Mutations in a minibinder against a Streptomyces SMI1/KNR4 family protein

The starting design is a 63-residue minibinder whose two helices lie against a helix and neighboring proline-rich loop of its target, an SMI1/KNR4 family protein from Streptomyces.

Target: MTDDELFDAVEARVREGRPTDFPQQLPLPGPAALAAVEDFERIVGRPMPPLVRRIYLEMADGGIGPFGGICALEDEGMLDGYVEYLTARLDPEDPPPPPAGVLFFCDMGCAQWFLLDCRHPDGQMWWWEEGDRYKLDLTFPQWLESWLSGRSWSERGATEAINSLKLSDESWIGPWATEGLAIEMPDGP

Starting design: GKITEEEYEEIIAEQERLHLRMMELWVQAKEAKERGDEEELERIDEEWEVSRVRLEELFKIPR

Here is the predicted structure of the unmutated complex.
Amino acid sequence: MTDDELFDAVEARVREGRPTDFPQQLPLPGPAALAAVEDFERIVGRPMPPLVRRIYLEMADGGIGPFGGICALEDEGMLDGYVEYLTARLDPEDPPPPPAGVLFFCDMGCAQWFLLDCRHPDGQMWWWEEGDRYKLDLTFPQWLESWLSGRSWSERGATEAINSLKLSDESWIGPWATEGLAIEMPDGP
Amino acid sequence: GKITEEEYEEIIAEQERLHLRMMELWVQAKEAKERGDEEELERIDEEWEVSRVRLEELFKIPR
């Protein structure tokens, strides 16, 4: 699907009262401010992937997507979490922070996350489990399309979801591309 | 803008270097902890703290 088709499909799902995998209990937040996207790019140092940016600016500041939806950009959202992890006190018992440009994006529960990797122009998706990270063979548009097609990660459990994914053979991704993969590793940089 | 494009690129490059160095220090700290090397842990913690403070400063620069 194109980005326009994906955006329209998500918008239709939102109008049907199904913005996430969970029953809608509260209205979606309003769209994020442009200033919030500018702050994201200032702190992260990478452009926000275009479809992610469009969803935040034109549809809602989070609350759309698998599980309970993607994080808000503002107010205790994706950017605050990014700064907090990068500026935390060193504790060797904790997992290390993700690399620059990689953010905790969609909470799966049970210390599991989908991460958004802005080092890829469309957004590379990762699965995170308590410091273990798995590069998914999905960009953000493909991840969103997978969700819209009824392949919800919440229906199959984490292990089955991982086993259904393959890593991309294209290794444009920086040093984190090979680290911590539990299923299949591409050749690293 | 508030800074030049060249200054912006330099800030981003420094942030990435600090971030990468902090990930390396984390690995070294884990290894030092496993072998009980308290002196090395103190050295690593000092470098981590310097790096962390500098990164916080860079995040505050208007761009």

In the binder's first helix, H19 meets target L86, P99 and A100, while W26 lies along target L90 and D94 to P96. In the second, F59 covers target I43, V83, L86 and T87. All structures and binding effects here are computed, not measured. Each mutant is built on and compared with the best design so far, the incumbent.

E56L/K60L replaces a glutamate resting on target T87 and a lysine with no steady target contact. The pair is predicted to be tolerated, and the incumbent stays. L56 still meets T87 and L60 finds no partner, so the added hydrophobic surface apparently has little to bury against.

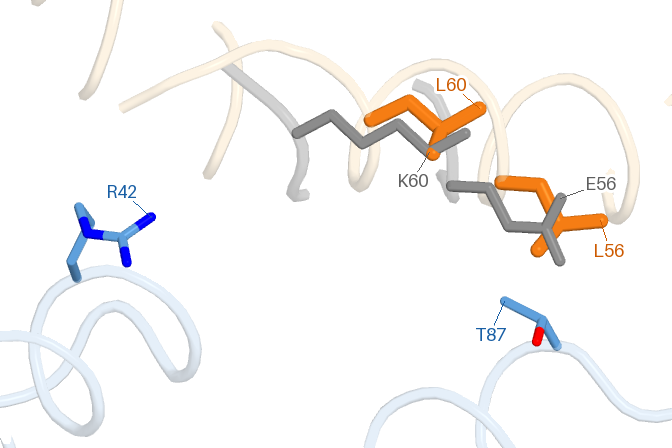
E56L/K60L near target R42 and T87, with old side chains gray, new ones orange and target residues blue. Only one of the repeated predictions is pictured each time, with dashes for its possible hydrogen bonds; a bond that most other predictions lack is treated as absent in the text.

In E16G/W48R/I61N, the binder gives up a salt bridge to target R46, a tryptophan touching target A88 and L90, and an isoleucine grazing target R42. The mutant is far inferior by the score. It has no reliable modelled placement; the lost bridge, the lost aromatic ring or a helix loosened by glycine could each contribute.

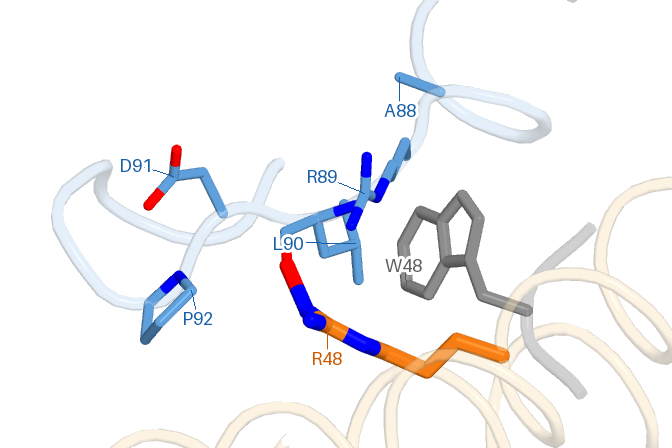
W48R with target A88, R89 and L90.

H19R/M22Y/F59L alters the histidine at target L86, P99 and A100, a methionine grazing target L86, and the phenylalanine covering four target residues. The score is essentially level, and the mutations are not kept. R19 hydrogen-bonds to the L86 backbone, Y22 reaches target L90, P96 and P97, and L59 retains only L86. Gains and losses may cancel.

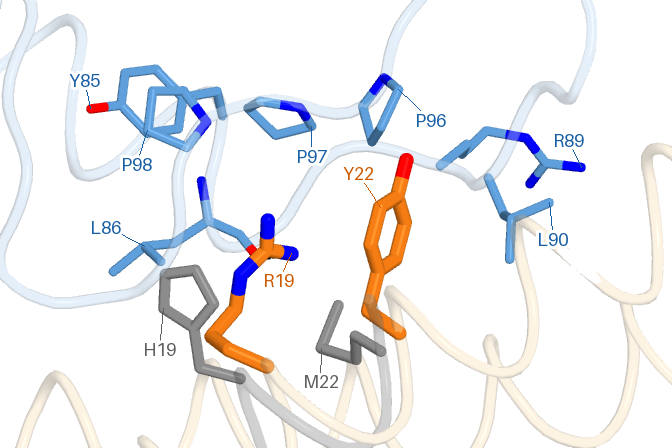
H19R/M22Y with target L86, L90, P96 and P97.

Q15I/E56N/F59W changes the glutamine bonded to the target I43 backbone, the glutamate on target T87, and the same phenylalanine. This combination is predicted to be severely damaging. No dependable binding arrangement emerges, so crowding by the larger tryptophan is only a guess.

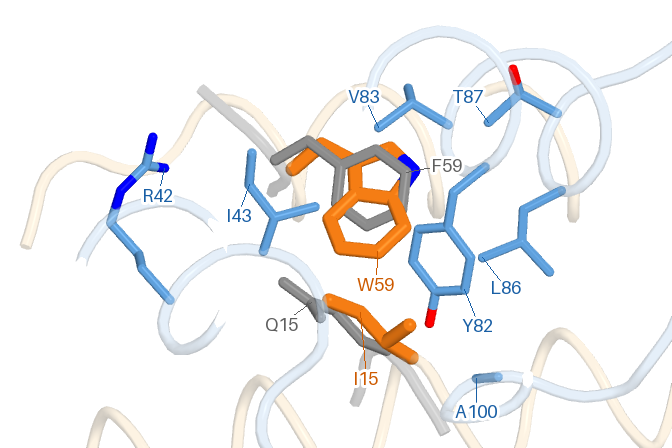
F59W/Q15I with target I43, V83, L86 and T87.

Before I12K/E16R/R63E, the three binder residues contact target G45, R46 and R42, respectively. By the score, the mutant is inferior. K12 still touches G45, but E63 lets go of R42 and R16 puts a positive charge beside R46. Exchanging attraction for repulsion is a plausible part of the cost.

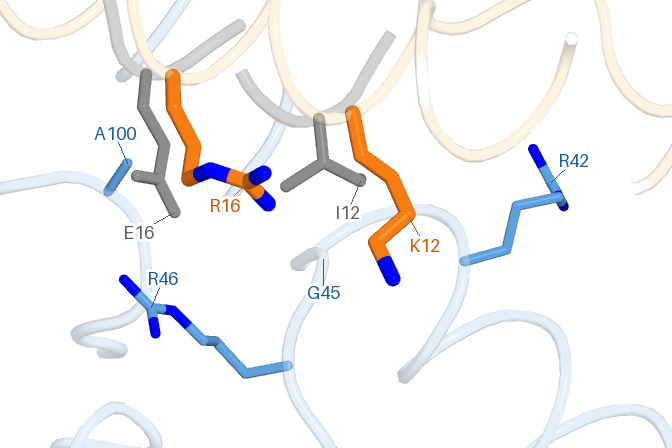
I12K/E16R with target G45 and R46.

K33I/L41Y replaces a lysine that lies on target P92 and forms a salt bridge with target E93, along with a leucine lacking steady target contact. The pair is predicted to be advantageous and becomes the incumbent. I33 keeps P92, while Y41 reaches both P92 and target L90. Covering these nonpolar side chains seems to outweigh the lost bridge, though neither mutation is tested alone.

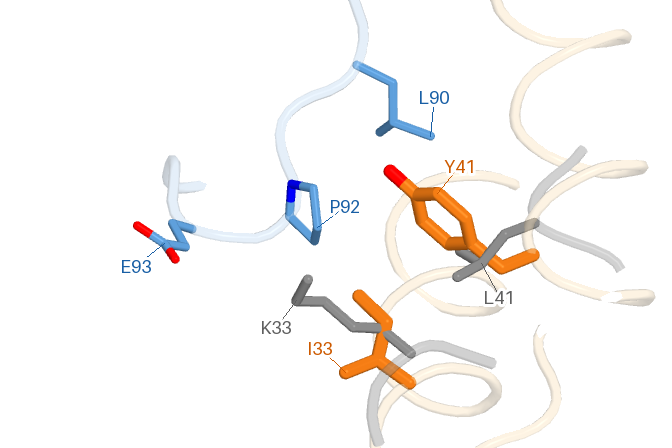
K33I/L41Y with target L90, P92 and E93.

Y41F/F59M changes that tyrosine and the phenylalanine on target I43, V83, L86 and T87. The mutant proves inferior by the score. F41 preserves the tyrosine's contacts, whereas M59 trades I43 and T87 for target Y82. A flexible methionine may fill this patch less well, but the missing hydroxyl at binder position 41 could also matter.

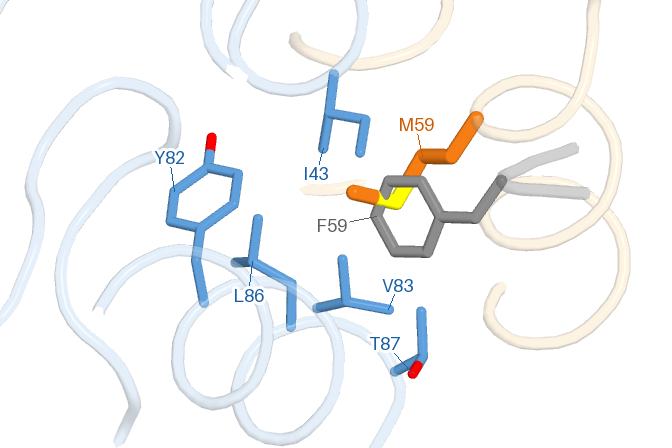
F59M with target I43, Y82, V83, L86 and T87.

Y8G/H19S removes a tyrosine contacting target E41 and R42 and shrinks the histidine at target L86 and P98 to A100. Far superior by the score, it takes over as incumbent. The binder shifts: G8 has no steady contact, while S19 keeps P99 and a hydrogen bond to the A100 backbone. Binder E16 gains target A100 and R119, and binder L20 gains P99. Shedding bulk probably lets the first helix settle more favorably.

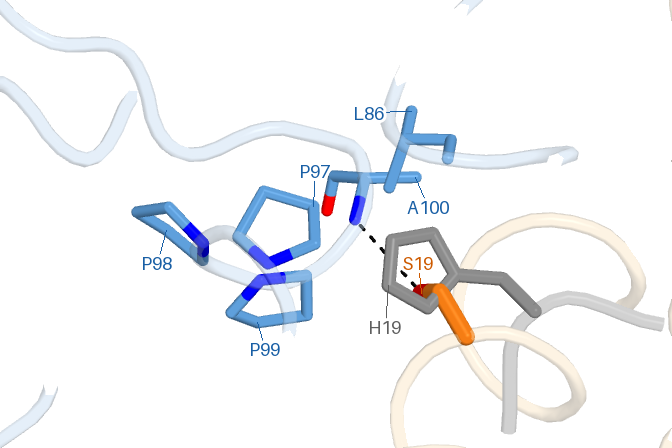
H19S with target L86 and P97 to A100.

E16Q/E56S alters the glutamate paired with target R46 and the one on target T87. The predicted effect is negligible, leaving the incumbent in place. Q16 hydrogen-bonds to R46 and S56 still touches T87, suggesting that neither position strictly needs a charge.

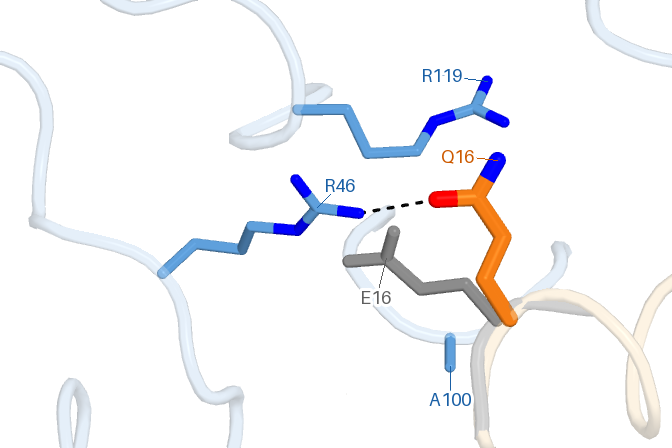
E16Q with target R46, A100 and R119.

In K30V/L55F, the outgoing lysine skims target P92 and E93, and the leucine rests on target L86 and T87. The pair is predicted to be damaging. V30 meets P92 and F55 adds target A100, but binder F59 moves from target Y82 and L86 toward I43. The new ring may displace its neighbor.

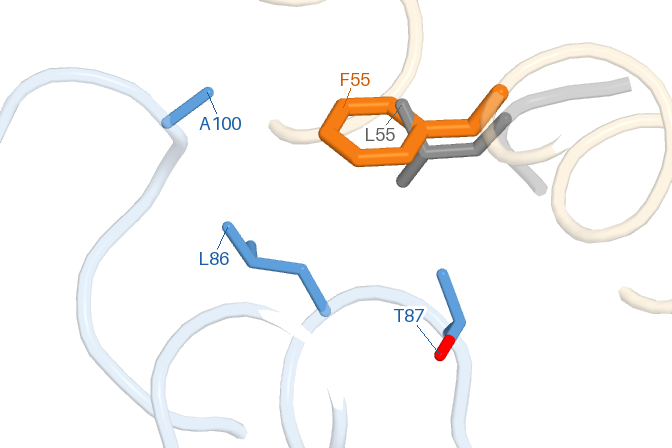
L55F with target L86, T87 and A100.

S19H/Y41L restores two starting residues, replacing the serine at target P99 and A100 and the tyrosine on target L90 and P92. The result is far inferior by the score. L41 loses both partners, H19 lies on target P97 to P99 without the A100 bond, and the contacts recently gained by binder E16 and L20 vanish. Histidine likely obstructs the shifted fit, although the two reversions are not separated.

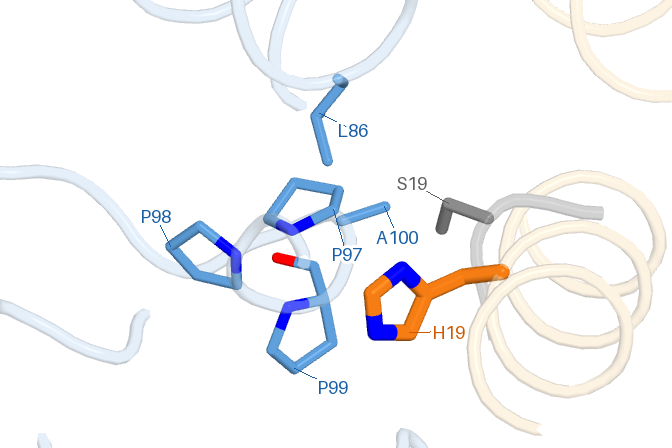
S19H with target L86 and P97 to A100.

I12V/M23G/W48Y trims three residues: the isoleucine on target G45, the methionine on target P96, P99 and W176, and the tryptophan on target A88 to L90. This mutant is superior by the score and is carried forward. V12 and Y48 preserve their predecessors' contacts, and G23 only brushes P96. Binder W26 gains target R89, L90 and D91 while leaving P92, perhaps because smaller neighbors give it room.

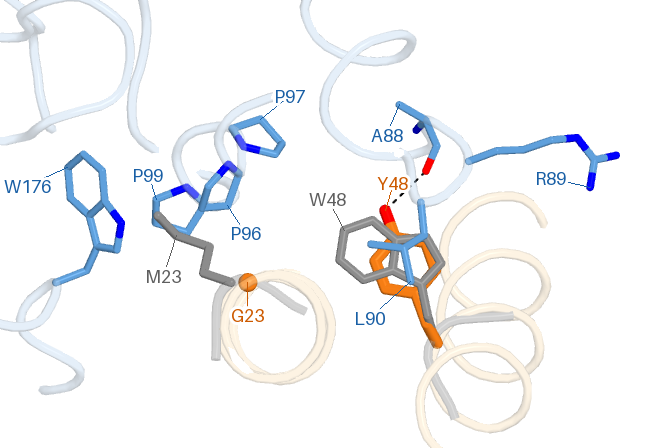
W48Y/M23G with target A88 to L90, P96, P99 and W176.

E16M/E49Y removes the binder's salt bridges to target R46 and R89. Both losses are predicted to be tolerated, and the incumbent stands. M16 lies against R46, while Y49 has no steady partner. These bridges may contribute little, as is common for solvent-exposed charge pairs.

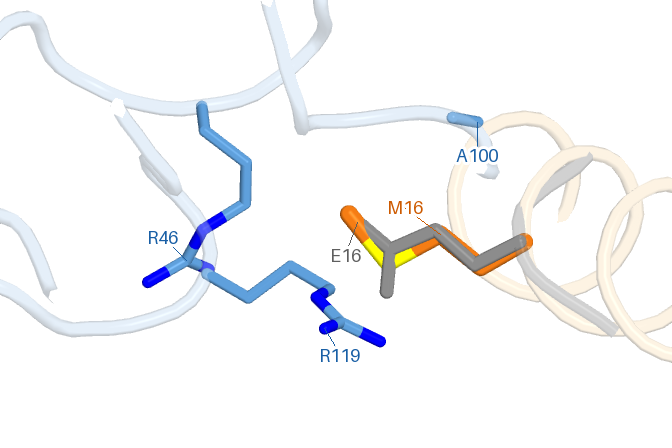
E16M with target R46, A100 and R119.

S19E/R52E puts acids in place of the serine bonded to target A100 and an arginine spanning target T87 to R89. The prediction is strongly damaging. E52 retains only T87. E19 loses the backbone bond, and binder E16 and L20 again lose their added contacts, consistent with a larger residue at position 19 disturbing the fit.

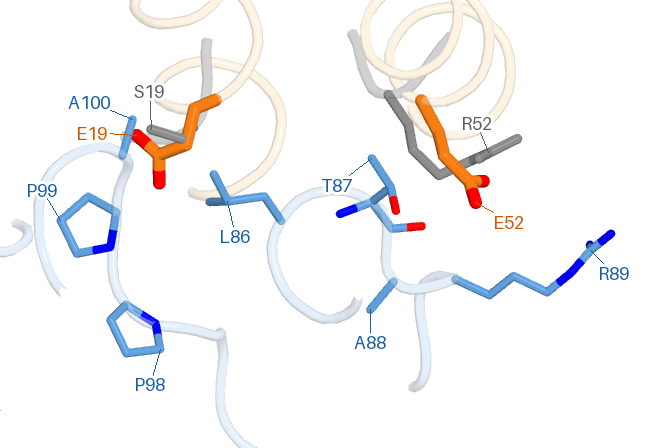
S19E/R52E with target T87 to R89, P99 and A100.

V27E/R52D changes a valine grazing target P96 and the same arginine. The mutant is neutral by the score and is not adopted. E27 forms a salt bridge with target R133, and D52 touches only target T87. This points to S19E as the previous mutant's main liability, unless the new bridge masks a cost at position 52.

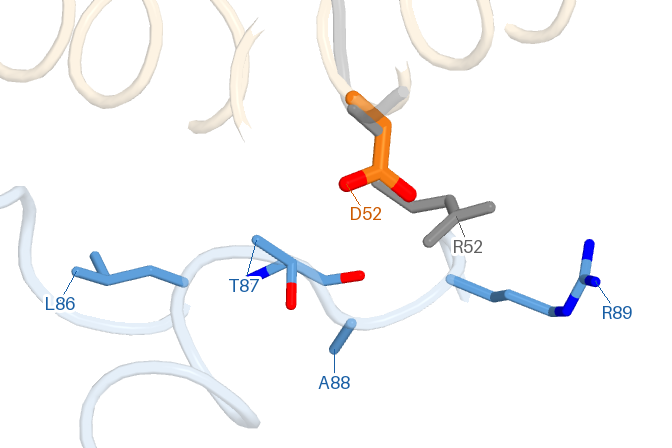
R52D with target L86 to R89.

E16W/K30A/R52G replaces the glutamate at target R46, a lysine now bonded to the backbone of target P92 and D94, and the arginine on target T87 to R89. The score marks it as inferior. W16 spreads over target R46, A100, R119 and P186, but A30 and G52 hardly reach the target. The added surface apparently fails to offset the lost hydrogen bonds and glycine's possible cost to the helix.

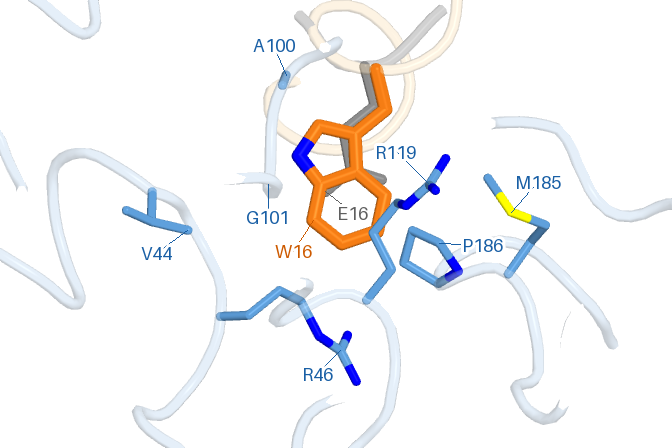
E16W with target R46, A100, R119 and P186.

The best design overall carries Y8G/I12V/H19S/M23G/K33I/L41Y/W48Y. It is far superior to the start by the score, and its interface is predicted with confidence.

Final design: GKITEEEGEEIVAEQERLSLRMGELWVQAKEAIERGDEEEYERIDEEYEVSRVRLEELFKIPR

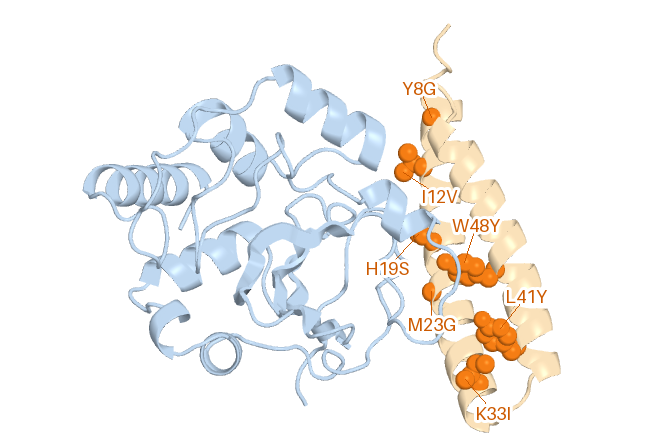
The final complex, with the target pale blue, the binder pale orange and side chains that differ from the start as orange spheres.

The predictions favor a binder that fits closely along the target's proline-rich loop and hydrogen-bonds to its backbone. At binder position 19 they favor a small polar residue such as serine facing target A100, with binder L20 on target P99, and they accommodate glycine at binder positions 8 and 23. Binder W26, I33, Y41 and Y48 supply aromatic or aliphatic cover across target A88 to P97, supported by backbone bonds from binder K30. Binder L55 and F59 suit the surface around target L86. Charge appears more flexible: glutamate, glutamine and methionine all serve at binder position 16, and position 56 accepts varied side chains.

Because the mutations come in groups, individual assignments remain inferences. With that caveat, the predictions argue against larger residues at binder position 19 in the shifted fit, a positive charge facing target R46, added bulk at positions 55 or 59, and stripping the side chains that contact target L90 and P92.